# Side-chain swaps in a nanobody against a *Priestia megaterium* thioredoxin family protein

The starting design was a nanobody (VHH) that sat with its CDR3 loop along a strand of its target, a thioredoxin family protein from *Priestia megaterium*. All structures and binding effects described here were computed from models of the complex, and none was measured.

Target sequence: MINITVFTQNNCRNCAPVKLYLNDITPTLENVEFKYVNLDEVLPEVKESYKAKHRLMAAPTILFFRNEHEMARTSGITAIDDFLDCLEYARNAK

Starting nanobody: QVQLQESGGGSVQAGGSLRLSCVASGSIFRILAMDWYRQAPGKQRELVAGIDIFGITIYGDFVKGRFTISRDNAKNTVYLQMDSLKPEDTAVYYCAALVGISPDSSLNYWGHGTQVTVSS

Predicted complex (target, then binder):
């Protein structure tokens, strides 16, 4: 089971294209669980906690967790190109 | 392609000190952050300390004042100085390194861990 958290924000040029890509491929993926978090839809203190805890510097940012440990991340529009490689690393890395 | 090797673990009496080291080697474009985690039997792995490419440090709430993280960028090495050790610090300590594979993507590599045991 790979847990995938997708951080987005308002006025984010690349968030819509990345979400569309993810929605298109999600049905083909096995043993994954998605969580979407818009940083502008949470309380300000929660937003800052997420940014500090996960070192969030760009939007969108996609984090890949195995057993609650971050295995990989990708951000911006290049997430469309790198998502599957990050997922495979998260599944197979020791 | 990237390997992490922890060292410096061992047994020490309560109140003692240990210094952990972690060396990253292999095909390294850029290390964005290096962190120490620990895991005691039956517990979840928890952040001990981290240091990013800008030198900004973070510490777990239980650690402030006792442990110091530092980094030698020339050697791709991170250190954890552990002072005033307590029996509850007994755990396996893991090094993690967030290594860039492109400007926008990174992989998190994990070491195999080093045992720290603190006796009463």
């Amino acid at each position: 089971m790979i847990n995938i958290t997708v951080f987005t924000q308002n006025n984010c040029r690349n968030c819509a294209p990345v979400k569309l890509y993810l929605n298109d491929i999600t049905p083909t993926l096995e043993n994954v669980e998605f969580k979407y978090v818009n940083l502008d839809e949470v309380l300000p203190e929660v937003k800052e906690s997420y940014k500090a805890k996960h070192r969030l510097m760009a939007a969108p940012t996609i984090l890949f967790f195995r057993n609650e440990h971050e295995m990989a991340r990708t951000s911006g529009i290049t997430a469309i190109d790198d998502f599957l490689d990050c997922l495979e690393y998260a599944r197979n890395a020791k | 392609q990237v390997q992490l090797q922890e060292s410096g673990g061992g047994s020490v009496q309560a109140g003692g000190s240990l210094r952990l080291s972690c060396v990253a080697s292999g095909s390294i474009f850029r290390i964005l952050a290096m962190d120490w985690y620990r895991q005691a039997p039956g517990k979840q792995r928890e952040l001990v300390a981290g240091i990013d490419i800008f030198g900004i440090t973070i510490y777990g709430d239980f650690v402030k004042g006792r442990f110091t993280i530092s980094r030698d960028n020339a050697k791709n090495t991170v250190y954890l100085q552990m002072d005033s050790l307590k029996p509850e610090d007994t755990a396996v300590y893991y090094c993690a390194a967030l290594v860039g594979i492109s400007p926008d993507s990174s992989l998190n590599y994990w070491g195999h861990g080093t045992q720290v045991t603190v006796s009463s």

Residues are numbered sequentially along each chain, without an antibody numbering scheme. In CDR3, Asp104, Ser106 and Asn108 formed backbone-to-backbone hydrogen bonds with target Ser75, Arg73 and Met71, respectively. Between them, Ser105 hydrogen-bonded to target Thr74 and Asp82, and Leu107 rested against target Tyr89, while Leu98 lay against target Arg73. In CDR1, Ala33 touched target Arg55 and Asp35 formed a salt bridge with it. From the framework, Gln44 hydrogen-bonded to target Glu68, Arg45 leaned on target His69, and Trp110 covered target His69 and Met71 while bonding to the backbone of Glu70.

Each step made one swap in the best design so far, called the parent sequence, and was judged against it.

## Step 1: p.Ser105Phe

The CDR3 swap p.Ser105Phe was predicted to impair binding severely. Serine had fitted against target Thr74 and Asp82, hydrogen-bonding to both, whereas the phenylalanine variant could not be placed reliably on the target. A large ring with no hydroxyl probably suited neither the space nor the polarity of this site.

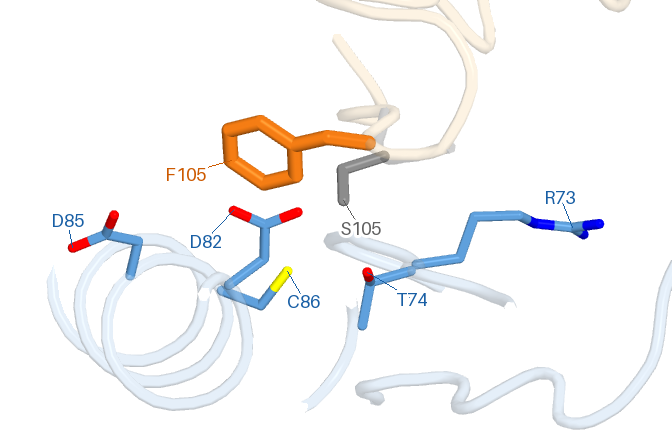
The p.Ser105Phe swap, with the old side chain in gray, the new one in orange, and target residues including Thr74 and Asp82 in blue. In every panel, a dashed line is a polar contact in that particular model; some don't hold up in repeat predictions, and the text doesn't count them.

## Step 2: p.Asp35Ala

With p.Asp35Ala in CDR1, computed binding went down sharply. Alanine could not reproduce the salt bridge from aspartate to Arg55, in a target loop, and no dependable binding arrangement emerged. This suggested that the charge pair helped to anchor the nanobody.

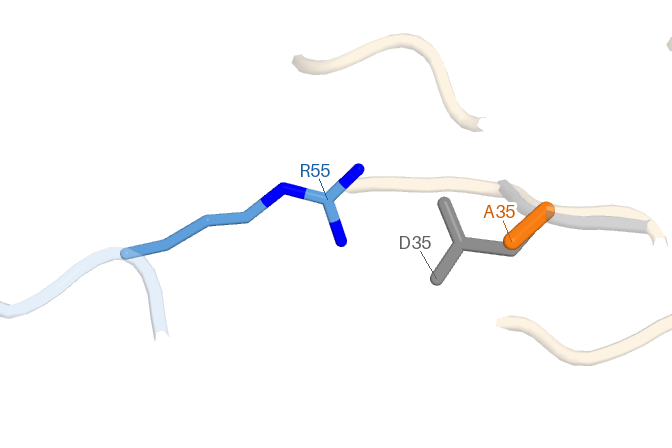
The p.Asp35Ala variant overlaid on the parent's pose, with target Arg55.

## Step 3: p.Asn108Val

The modelled interaction got stronger with p.Asn108Val in CDR3. Valine gave up the hydrogen bond from asparagine to the backbone of target Glu70 and instead lay against that residue as well as Met71. Its own backbone still bonded to target Met71 and Tyr89. The gain may have come from the added packing, or from the preference of β-branched residues for an extended backbone. The swap was carried into the parent sequence.

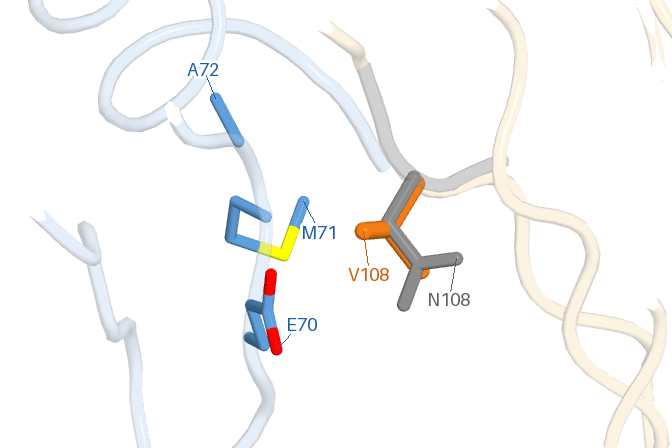
The p.Asn108Val swap beside target Glu70, Met71 and Ala72.

## Step 4: p.Asp104Gly

The swap p.Asp104Gly, also in CDR3, was predicted to improve binding. Glycine lost the hydrogen bond from aspartate to target Thr78 but preserved the backbone bonding to target Ser75, so the contacts alone did not explain the gain. Glycine may have let the loop turn more easily, or removing a negative charge may have eased repulsion from target Asp82. The parent sequence now carried p.Asp104Gly/p.Asn108Val.

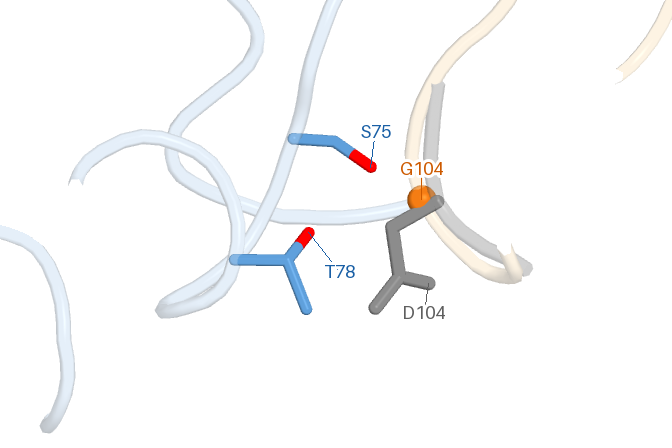
The p.Asp104Gly swap with target Ser75 and Thr78.

## Step 5: p.Ser102Arg

Computed binding was essentially unchanged by p.Ser102Arg. In the parent sequence, this CDR3 serine hydrogen-bonded to target Asp82; arginine lay against that residue and formed salt bridges with it and with target Asp85. The cost of desolvating the charges and ordering a long side chain may have cancelled their attraction. Serine was retained.

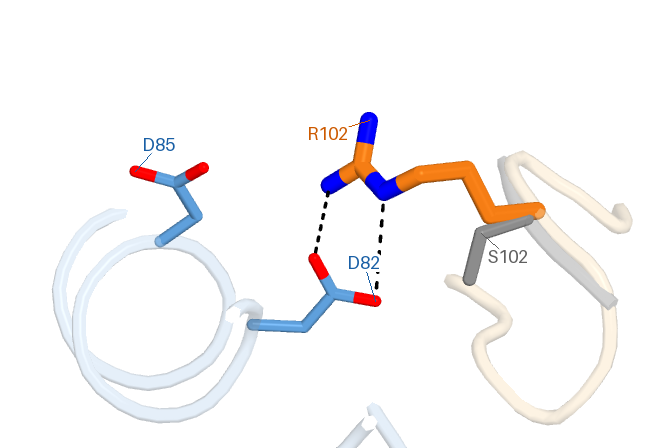
The p.Ser102Arg swap with target Asp82 and Asp85.

## Step 6: p.Val108Glu

Introducing p.Val108Glu was predicted to destabilize the complex greatly. Valine had sat against target Glu70 and Met71 within the paired stretch of CDR3, but with glutamate the model found no convincing placement. Repulsion from target Glu70 was a plausible cause, together with the loss of a compact nonpolar side chain.

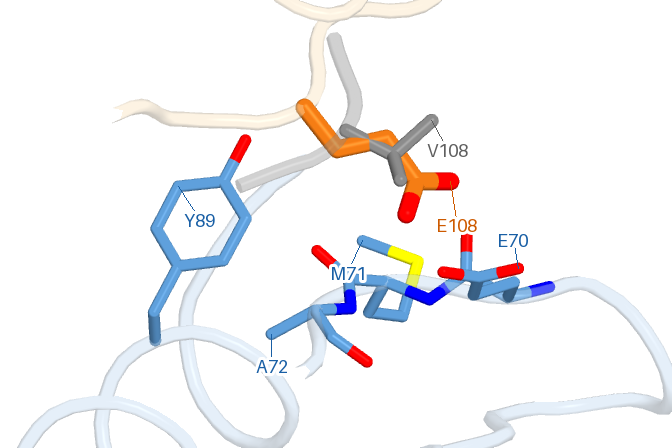
The p.Val108Glu variant overlaid on the parent's pose, with target Glu70, Met71, Ala72 and Tyr89.

## Step 7: p.Tyr109Gln

The modelled interaction got weaker with p.Tyr109Gln in CDR3. Both side chains only grazed target Tyr89, leaving the decline unexplained by contacts. The nanobody's tyrosine may have helped to support the shape of its own loop.

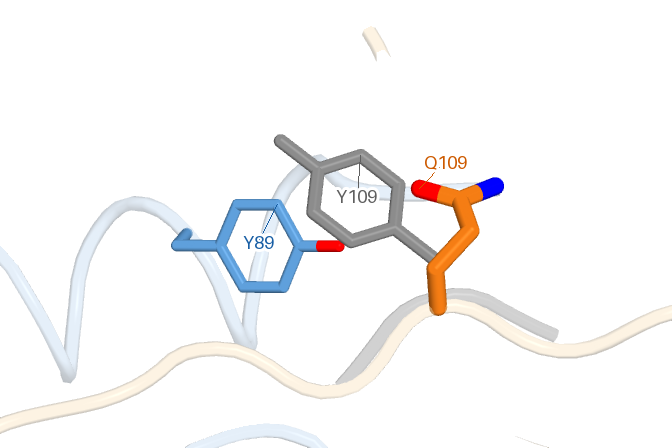
The p.Tyr109Gln swap near target Tyr89.

## Step 8: p.Leu107Ile

The CDR3 swap p.Leu107Ile was predicted to be very harmful. Like leucine, isoleucine rested against Tyr89 on a target helix, so no lost contact accounted for the drop. Because the two residues are isomers, the result pointed to shape: branching closer to the backbone may have disturbed the fit.

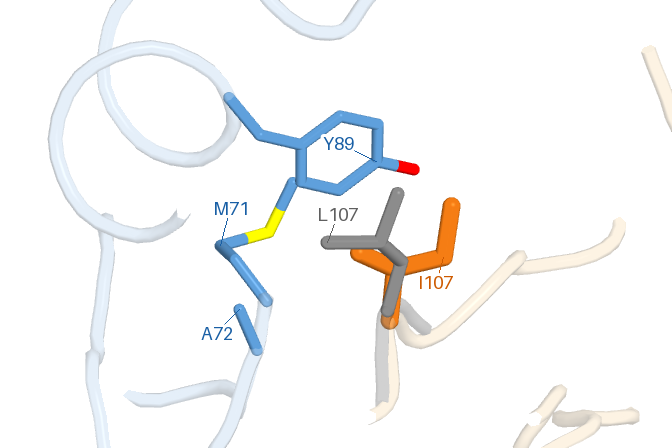
The p.Leu107Ile swap with target Met71, Ala72 and Tyr89.

## Step 9: p.Ser105Asp

Computed binding went down steeply with p.Ser105Asp. The swap removed the CDR3 serine that had bonded to target Thr74 and Asp82, and no trustworthy complex was obtained. Aspartate would have put one carboxylate beside another at Asp82. Taken with the phenylalanine result, this suggested a site suited to a small, neutral hydrogen-bond donor.

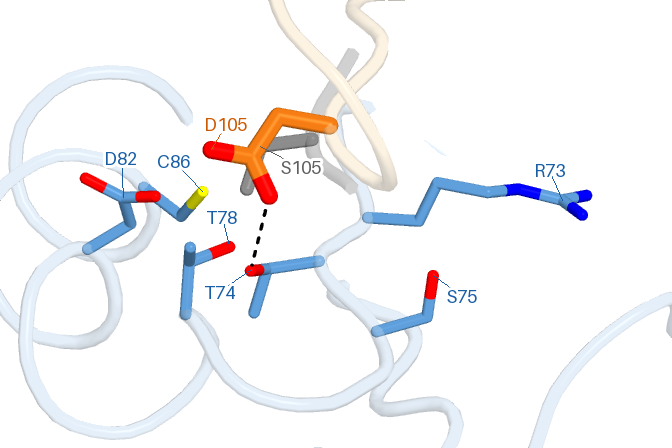
The p.Ser105Asp swap among target residues including Thr74, Ser75, Thr78 and Asp82.

## Step 10: p.Leu107Ser

With p.Leu107Ser, the modelled interaction became far weaker. Leucine had supplied a nonpolar surface for the ring of target Tyr89, and with serine the nanobody's position was uncertain. The short polar side chain probably left that space unfilled.

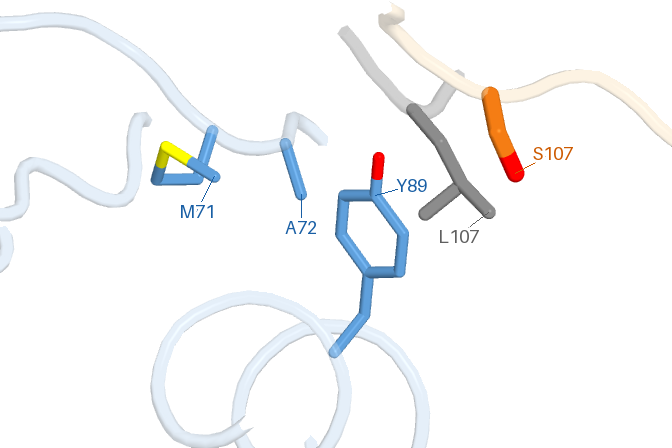
The p.Leu107Ser variant overlaid on the parent's pose, with target Met71, Ala72 and Tyr89.

## Step 11: p.Leu98Asp

The swap p.Leu98Asp, near the start of CDR3, was predicted to impair binding greatly. In the parent sequence, leucine only brushed target Glu70 and Arg73, and aspartate kept a marginal contact with Arg73 without forming a salt bridge. So small a change in contacts did not explain the loss. A charge here may have been poorly solvated, or repelled by target Glu70.

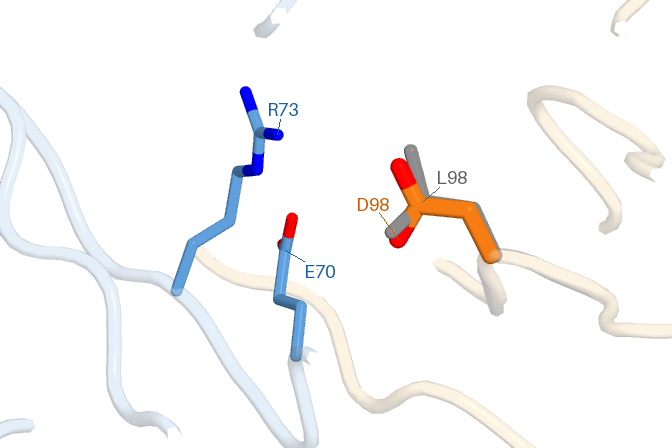
The p.Leu98Asp swap with target Glu70 and Arg73.

## Step 12: p.Leu98Ile

At the same position, p.Leu98Ile was predicted to be harmless, though it brought no gain. Isoleucine exchanged leucine's faint contacts with target Glu70 and Arg73 for a faint one with target Arg55. Set beside the aspartate result, this implied that nonpolar character mattered more here than exact shape. The parent sequence kept leucine.

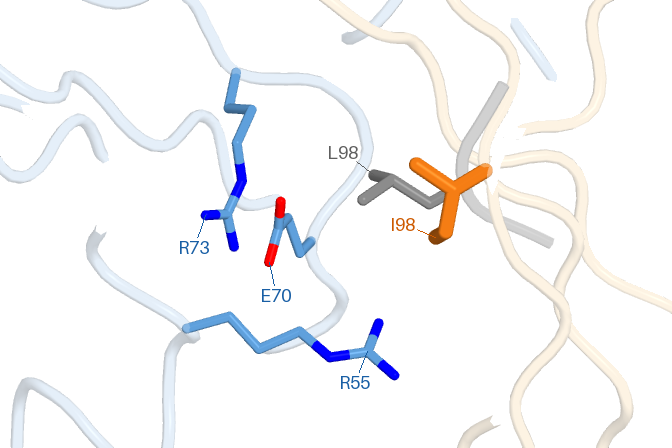
The p.Leu98Ile swap with target Arg55, Glu70 and Arg73.

## Step 13: p.Ile51Gln

The CDR2 swap p.Ile51Gln left computed binding about where it was. Isoleucine and glutamine each scarcely reached target Arg55, so the position probably contributed little to the interface with either side chain. The swap was not carried forward.

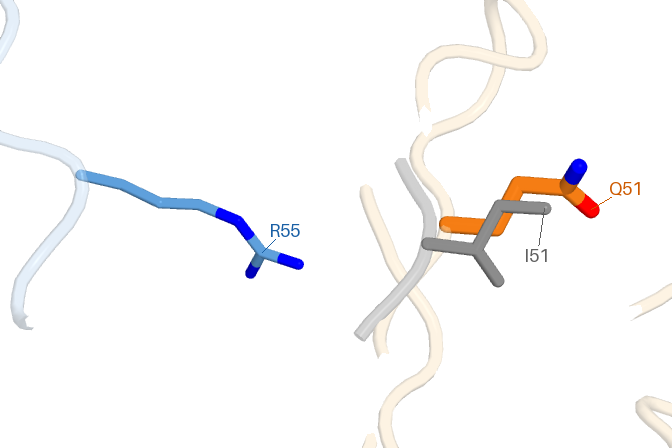
The p.Ile51Gln swap near target Arg55.

## Step 14: p.Leu107Asp

In CDR3, p.Leu107Asp was predicted to destabilize the complex severely. Where leucine had leaned on target Tyr89, the aspartate variant had no well-defined binding mode. Aspartate branches at the same carbon as leucine, but its charge was probably costly to shield from water against an aromatic ring.

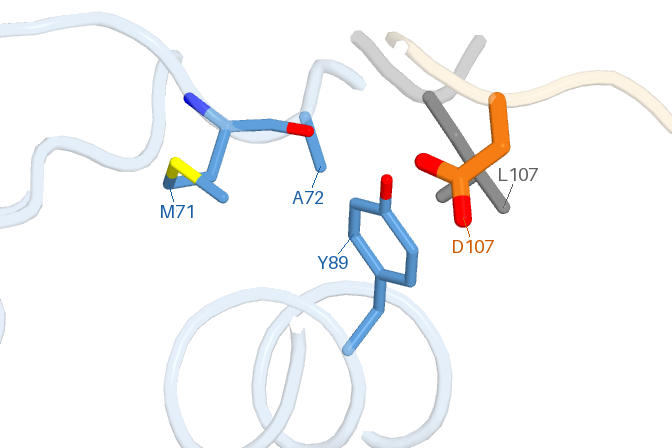
The p.Leu107Asp variant overlaid on the parent's pose, with target Met71, Ala72 and Tyr89.

## Step 15: p.Leu107Glu

Computed binding went far down with p.Leu107Glu. The variant could not be positioned with confidence, and the extra methylene of glutamate apparently did not replace leucine's contact with target Tyr89. Together, the swaps at this position suggested a need for both hydrophobicity and a leucine-like shape.

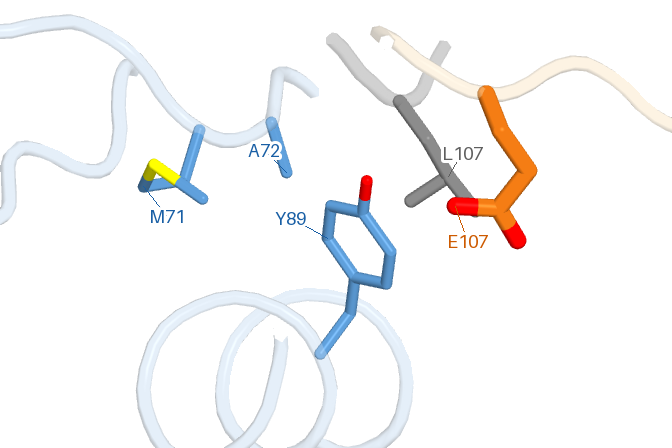
The p.Leu107Glu variant overlaid on the parent's pose, with target Met71, Ala72 and Tyr89.

## Step 16: p.Asp35Phe

The CDR1 swap p.Asp35Phe was predicted to be highly harmful. It removed the salt bridge to target Arg55 and left no credible docked arrangement. Although aromatic rings can stack against arginine, phenylalanine seemed unable to stand in for the charge, and its bulk may have added crowding.

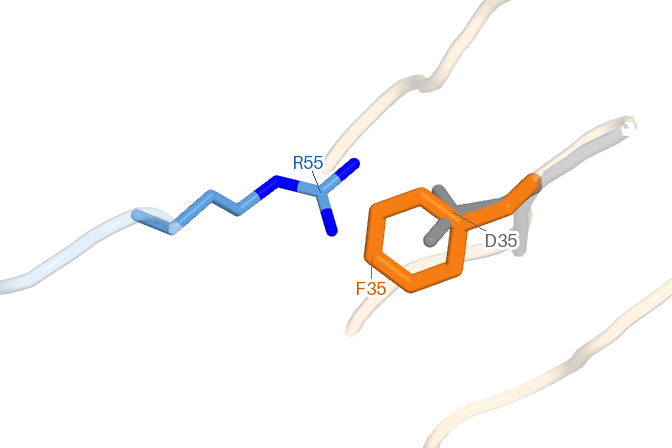
The p.Asp35Phe variant overlaid on the parent's pose, with target Arg55.

## Step 17: p.Asp35Gly

The modelled interaction got much weaker with p.Asp35Gly. Glycine offered target Arg55 no side chain to pair with, and the geometry of the complex was again uncertain. Since alanine, phenylalanine and glycine differ widely in size yet fared alike, the missing carboxylate was the likeliest common cause.

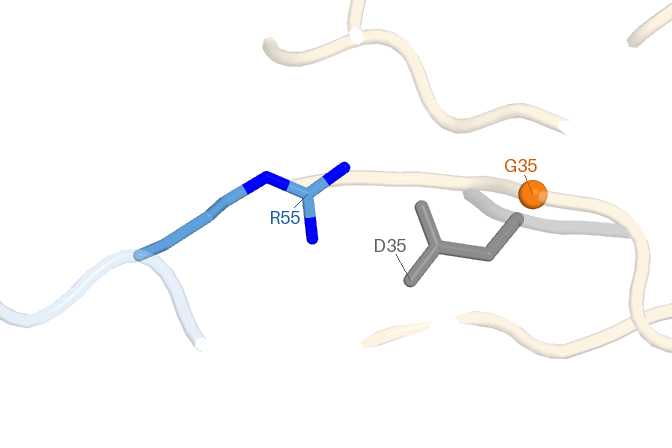
The p.Asp35Gly variant overlaid on the parent's pose, with target Arg55.

## The resulting design: p.Asp104Gly/p.Asn108Val

The best design overall carried p.Asp104Gly/p.Asn108Val. Its computed binding was far better than that of the starting nanobody, although its interface was predicted with only moderate confidence.

Final nanobody: QVQLQESGGGSVQAGGSLRLSCVASGSIFRILAMDWYRQAPGKQRELVAGIDIFGITIYGDFVKGRFTISRDNAKNTVYLQMDSLKPEDTAVYYCAALVGISPGSSLVYWGHGTQVTVSS

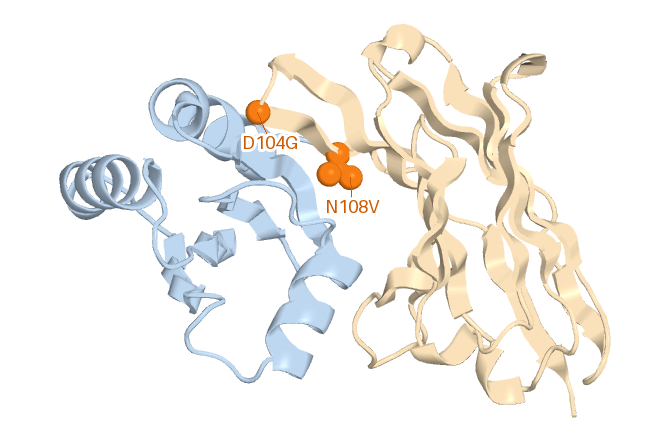
The whole final complex, with the target in pale blue, the nanobody in pale orange and the p.Asp104Gly/p.Asn108Val positions as orange spheres.

## What the predictions favored

The predictions favored a binder whose CDR3 backbone, at positions 104, 106 and 108, paired with the target strand from Met71 to Ser75. Along this stretch, glycine was preferred to aspartate at 104, and valine to asparagine or glutamate at 108. Framework Gln44, Arg45 and Trp110 extended the final interface over target Glu68 to Met71, and CDR2 Ile58 lay against target Arg55, but these positions were never varied.

Three nanobody side chains appeared to carry the interface alongside the backbone pairing: an acidic Asp35 opposite target Arg55, a small hydroxyl-bearing Ser105 against target Thr74 and Asp82, and a hydrophobic Leu107 on target Tyr89, where even isoleucine was a poor substitute. The models also preferred an aliphatic residue at 98 and tyrosine over glutamine at 109, despite their slight contact with the target. Glutamine at 51 and arginine at 102 were tolerated without benefit.

The changes to avoid, according to the predictions, were removing the acid at nanobody position 35, placing a bulky ring at 105, shortening or reshaping Leu107, and introducing negative charge at 98, 105, 107 or 108.